# Fitting an antibody to the YjcQ protein

A tyrosine on a loop of the target, the YjcQ protein, lies against the heavy-chain CDRs of the starting antibody Fv, while the light chain covers nearby strands and loops. Every structure and binding verdict here comes from computation, with no experiment behind it.

Target: MANDDMHVIMYKILAYLYDCMKKGEEPQNSMISYDSDLLGIPAAYWNQIMAQMVELGLVKGIAVRYYDNSPTVLISKPYVTLEGVQFMQENSMMSKALKFLKESKAALPFI

Starting antibody: VH: QVQLEQSGAEVKKPGSSVKVSCKASGPTSDDYILSWVRQAPGQGLEWMGRINEDSGNPNYAQKFQGRVTFTADKSTATSYMELRSLKSEDTAVYYCARDPTPYNIPVFGVWGLGTTVTVSS VL: DIVMTQSPLSLPVIPGEPASISCRSSQSLYRNGVDIFVDWYLQKPGQSPQLLIYLTDNRASGVPDRFSGSGSGTDFTLTISRVEAEDVGVYYCLQDLYSPGPTFGGGTKLEIK

Numbering runs sequentially along each chain. Antibody residues are marked heavy-chain or light-chain, and all others are the target's. The starting antibody is the first lead.

## 1. Light-chain V34W

What does light-chain V34W do in CDR-L1?

Prediction: The calculation strongly disfavors it. The valine rests against Val64, whereas with tryptophan no reliable binding pose emerges. The rigid indole is probably too bulky for this spot.

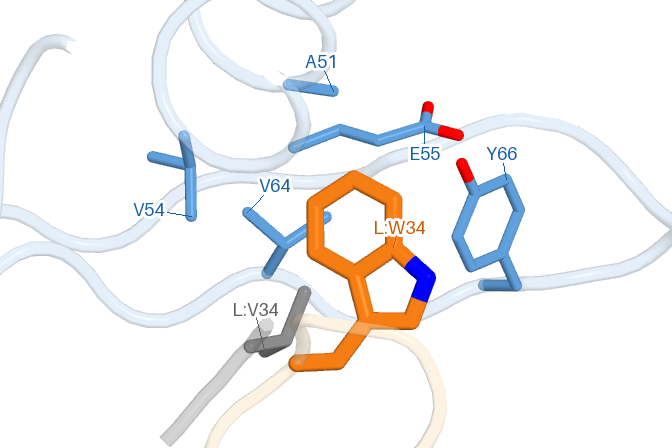
Light-chain V34W near Val54, Glu55 and Val64, with the old side chain gray, the new one orange and target residues blue. Each close-up shows one of several predicted models, with close polar atoms joined by dashes; the discussion ignores those that don't recur across predictions.

## 2. Light-chain D57S and D96F

How do light-chain D57S and D96F fare together?

Prediction: They are expected to diminish binding sharply. Light-chain Asp57 in CDR-L2 forms a salt bridge with Lys77, as light-chain Asp96 in CDR-L3 does with Arg65. The candidate lacks both charges and cannot be placed with confidence, though neither mutation can be blamed alone.

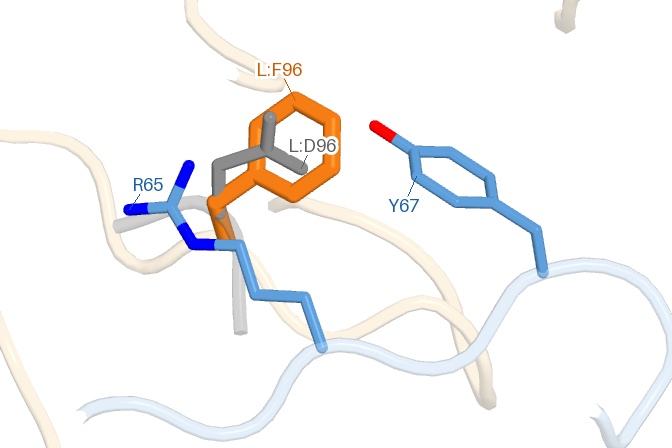
Light-chain D96F beside Arg65 and Tyr67.

## 3. Light-chain R31T and N58D

What follows from light-chain R31T and N58D?

Prediction: This pair is heavily disfavored by the calculation. In the current lead, light-chain Arg31 leans on Tyr66, and light-chain Asn58 hydrogen-bonds to Ser76 and Lys77. Shortening the first and removing a hydrogen-bond donor from the second may be why no dependable pose remains.

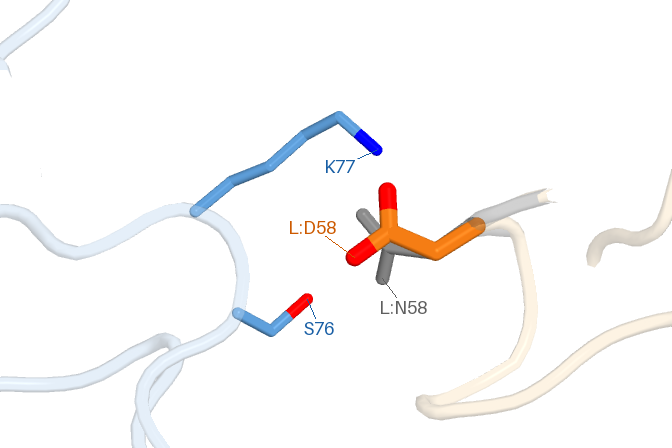
Light-chain N58D near Ser76 and Lys77, overlaid on the earlier design's pose.

## 4. Light-chain D35M and D96P

What if light-chain D35M and D96P replace acids with nonpolar residues?

Prediction: Computed binding is greatly diminished. The aspartates pair with Lys60 and Arg65 respectively, which neither replacement can do, and the pose becomes uncertain. Proline might also distort CDR-L3.

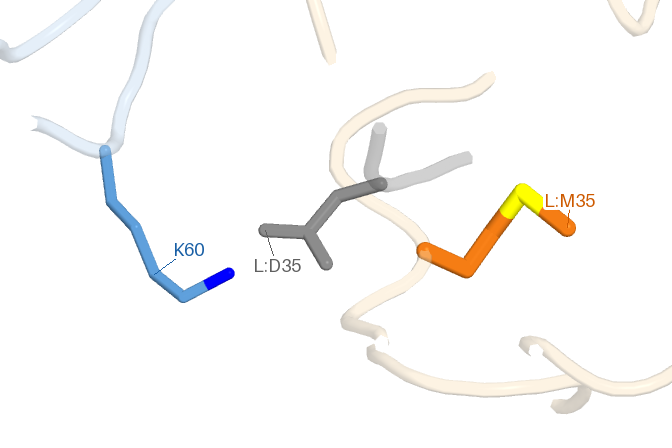
Light-chain D35M near Lys60, overlaid on the earlier design's pose.

## 5. Light-chain V34Q

How does the site respond to light-chain V34Q?

Prediction: Modelled binding is essentially unchanged, so valine stays. Glutamine keeps the Val64 contact and hydrogen-bonds to that residue's backbone. Heavy-chain Asn52 and Asp99 also gain polar contacts with Asp68 and Arg65, without net benefit. Apparently a flexible side chain fits where tryptophan does not.

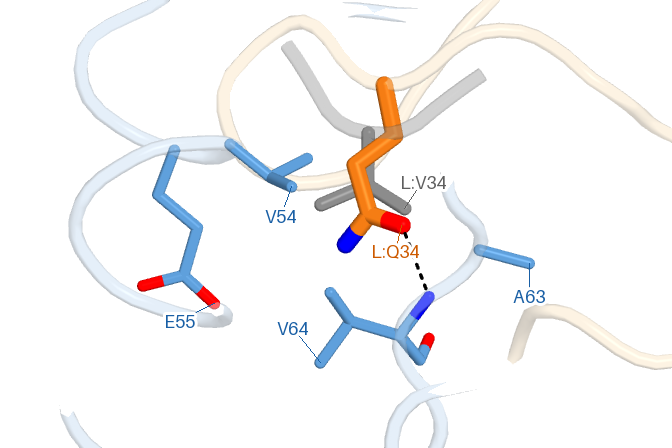
Light-chain V34Q among Val54, Glu55, Ala63 and Val64.

## 6. Heavy-chain Y32F and light-chain D39V

What comes of pairing heavy-chain Y32F with light-chain D39V?

Prediction: The calculation disfavors this candidate by a wide margin. The original residues only graze Thr72 and Arg65 respectively, yet no convincing complex survives their replacement. Direct contacts do not explain so large a loss.

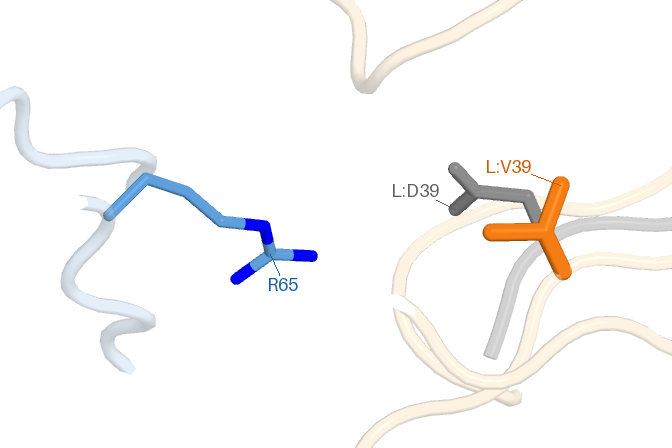
Light-chain D39V near Arg65.

## 7. Heavy-chain S55L and D99L

Where do heavy-chain S55L and D99L take the design?

Prediction: They are predicted to diminish binding severely. Heavy-chain Ser55 scarcely meets Asp68, but heavy-chain Asp99 in CDR-H3 touches Tyr67 and hydrogen-bonds to it. With the leucines the pose is unresolved. Losing the aspartate is a plausible cause, though it is not tested separately.

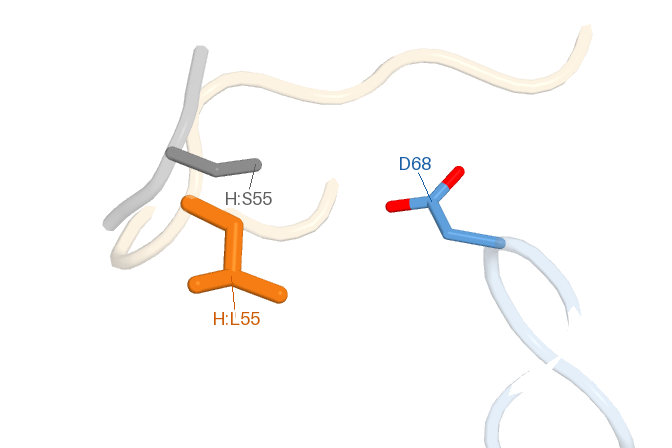
Heavy-chain S55L near Asp68, overlaid on the earlier design's pose.

## 8. Heavy-chain P100M

What does heavy-chain P100M do in CDR-H3?

Prediction: It is favored by the calculation, and this candidate becomes the current lead. Proline only brushes Arg65, while methionine settles against Arg65, Tyr67, Thr72 and Leu74. Its long nonpolar side chain probably fills space that proline cannot reach, outweighing the lost contact between light-chain Asn32 and Glu55.

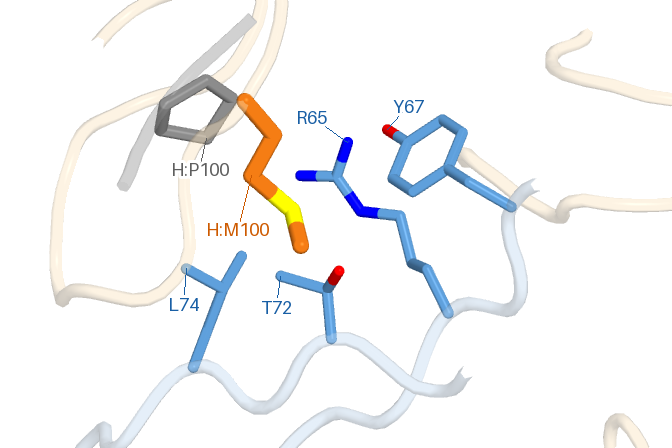
Heavy-chain P100M among Arg65, Tyr67, Thr72 and Leu74.

## 9. Light-chain D96H

What happens when light-chain D96H joins the current lead?

Prediction: The mutation is expected to diminish binding greatly. Aspartate lies against Arg65 and forms a salt bridge with it, while histidine yields no trustworthy pose. In this setting, the charge pair seems important.

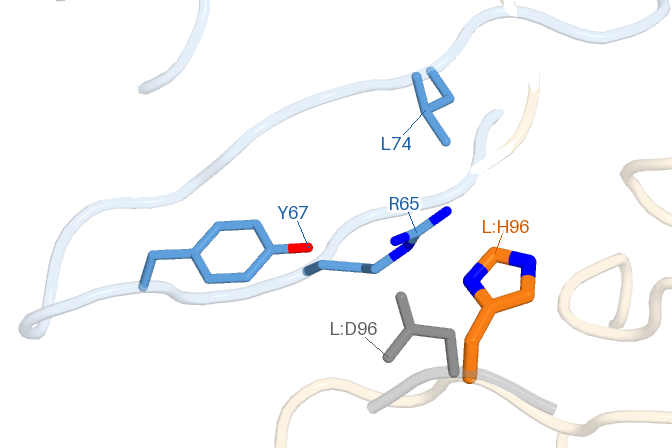
Light-chain D96H near Arg65, Tyr67 and Leu74, overlaid on the earlier design's pose.

## 10. Light-chain Y30L and G33N

How do light-chain Y30L and G33N play out in CDR-L1?

Prediction: They are predicted to boost binding, and both enter the current lead. Leucine gives up the tyrosine's contact with Tyr66 and only skims Val64. Where glycine hardly reached the target, asparagine meets Glu55 and Gly57, hydrogen-bonds to the Glu55 backbone, and bonds to Lys60 through its own backbone.

Light-chain Val34 gains contact with Val64, while Tyr67 loses its hydrogen bond to heavy-chain Asp99 and its packing with heavy-chain Met100 and light-chain Tyr98. The new polar contacts may drive the gain, but neither mutation is isolated.

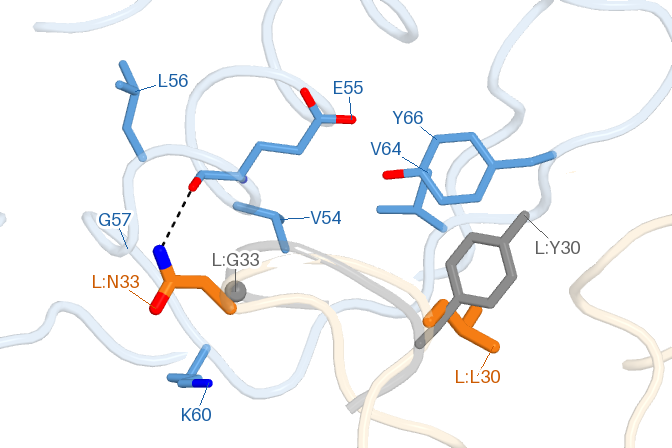
Light-chain G33N and Y30L near Glu55, Gly57, Lys60, Val64 and Tyr66.

## 11. Heavy-chain V107D and light-chain D57S

What is the effect of heavy-chain V107D with light-chain D57S?

Prediction: The calculation is about neutral, and neither is kept. The heavy-chain position goes from faint contact with Arg65 to none that persists. Serine loses the Lys77 salt bridge but retains the packing and backbone hydrogen bond. That charge pair appears dispensable here, perhaps offset by added contacts with Leu74 and Ser76.

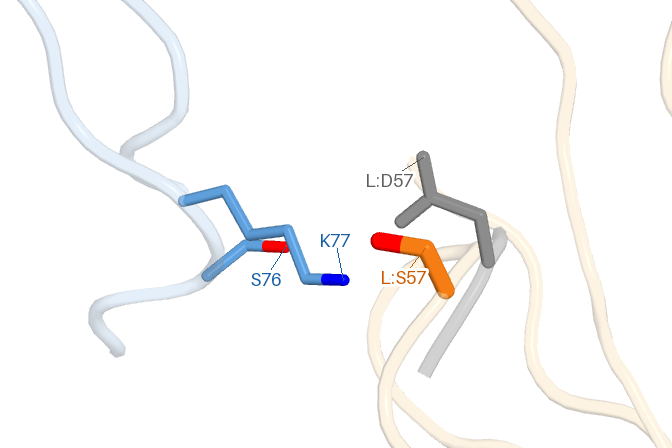
Light-chain D57S beside Ser76 and Lys77.

## 12. Heavy-chain P102G and light-chain S99Y

What about heavy-chain P102G combined with light-chain S99Y?

Prediction: Computed binding holds roughly steady, and the current lead stands. Before and after, the heavy-chain position only grazes Thr72, Val73 and Leu74, and the light-chain position just reaches Tyr66. Both seem peripheral, although heavy-chain Tyr103 picks up contact with Ser33.

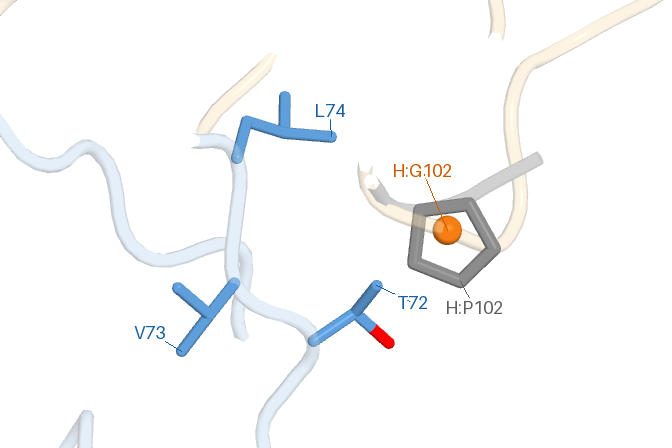
Heavy-chain P102G near Thr72, Val73 and Leu74.

## 13. Light-chain S99Q and P102I

How do light-chain S99Q and P102I fare in CDR-L3?

Prediction: They leave expected binding much as it was and are not carried forward. Serine hardly meets Tyr66, whereas glutamine rests on Tyr67 and hydrogen-bonds to the Asp68 backbone. Neither proline nor isoleucine makes lasting contact. Light-chain Arg31 loses a salt bridge with Glu55, possibly cancelling the gain.

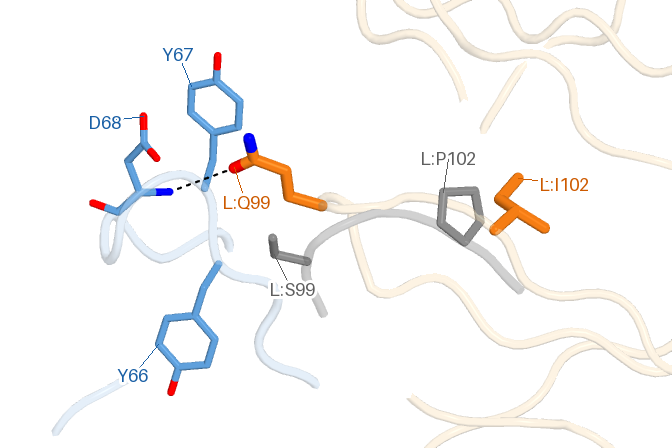
Light-chain S99Q and P102I near Tyr66, Tyr67 and Asp68.

## 14. Light-chain N58S and D96N

What results from light-chain N58S and D96N?

Prediction: The pair is strongly disfavored by the calculation. Serine drops the hydrogen bond to Ser76, while light-chain position 96, by now only brushing Arg65, stays marginal as asparagine. The antibody shifts, losing contacts with Tyr67, Lys60 and Gly61. Either mutation could trigger that movement.

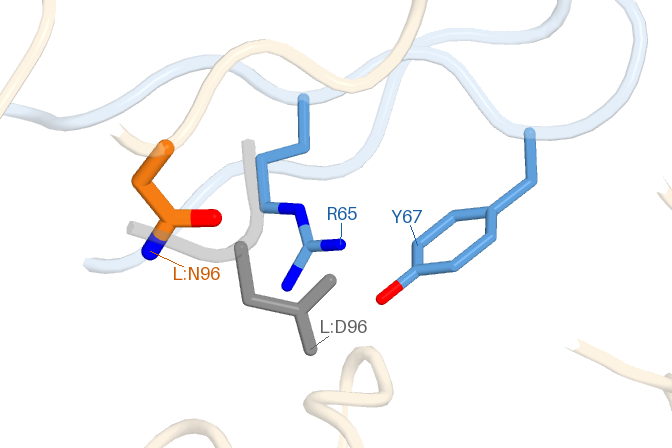
Light-chain D96N beside Arg65 and Tyr67.

## 15. Light-chain D96H and Y98G

What does light-chain D96H do alongside light-chain Y98G?

Prediction: Together they are expected to boost binding, and the candidate becomes the current lead. Histidine exchanges the aspartate's faint Arg65 contact for a hydrogen bond from its own backbone to Tyr67. Glycine gives up the tyrosine's packing against Tyr66 and only skims Tyr67. Heavy-chain Arg50 gains a salt bridge with Asp68, heavy-chain Tyr103 reaches Ser33, and light-chain Val34 meets Val54.

Histidine alone was strongly disfavored in an earlier lead, so context matters. Glycine may let CDR-L3 rearrange, or the aspartate may have become easier to replace once its salt bridge had faded.

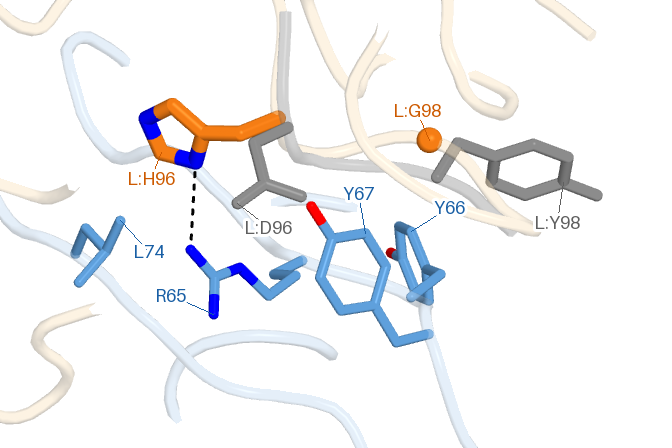
Light-chain D96H and Y98G among Arg65, Tyr66, Tyr67 and Leu74.

## What this target wants

Candidate 15 is the best overall, strongly favored over the start by the calculation. It carries heavy-chain P100M and light-chain Y30L, G33N, D96H and Y98G, and its interface is modelled with confidence.

Final antibody: VH: QVQLEQSGAEVKKPGSSVKVSCKASGPTSDDYILSWVRQAPGQGLEWMGRINEDSGNPNYAQKFQGRVTFTADKSTATSYMELRSLKSEDTAVYYCARDMTPYNIPVFGVWGLGTTVTVSS VL: DIVMTQSPLSLPVIPGEPASISCRSSQSLLRNNVDIFVDWYLQKPGQSPQLLIYLTDNRASGVPDRFSGSGSGTDFTLTISRVEAEDVGVYYCLQHLGSPGPTFGGGTKLEIK

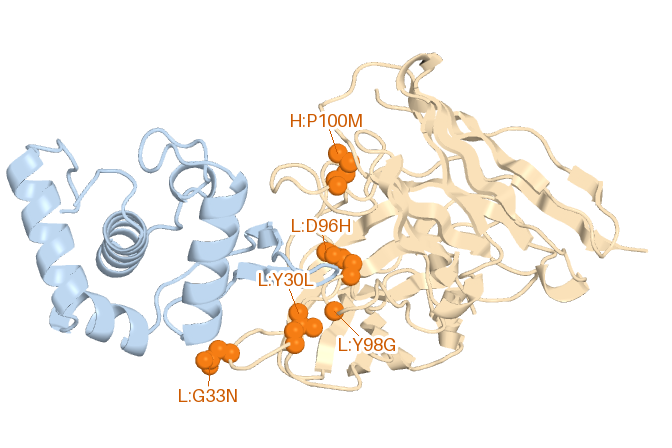
The final complex, with the target pale blue, the antibody pale orange and side chains that differ from the start as orange spheres.

The predictions favor nonpolar side chains along the target's strands: light-chain Val34, Phe37 and Leu97 over the stretch from Gly61 to Tyr66, and light-chain Leu55 on Leu74. They also prefer methionine to proline at heavy-chain position 100.

Around that patch, the favored design matches charges. Heavy-chain Arg50 pairs with Asp68 while resting on Tyr67, heavy-chain Asp99 pairs with Arg65, and light-chain Arg31, Asp35 and Asp57 pair with Glu55, Lys60 and Lys77, though the last charge appears replaceable. Light-chain Asn33 and Asn58 supply hydrogen bonds to Glu55 and Ser76, and heavy-chain Tyr103 bonds to the target's Asp35.

The calculations argue against a bulky ring at light-chain position 34, and they disfavor the paired mutations that remove light-chain Asp35, Asp39 or Asn58, or heavy-chain Asp99. Replacing light-chain Asp96 is favored only as histidine accompanied by light-chain Gly98, in a lead that already has the altered CDR-L1.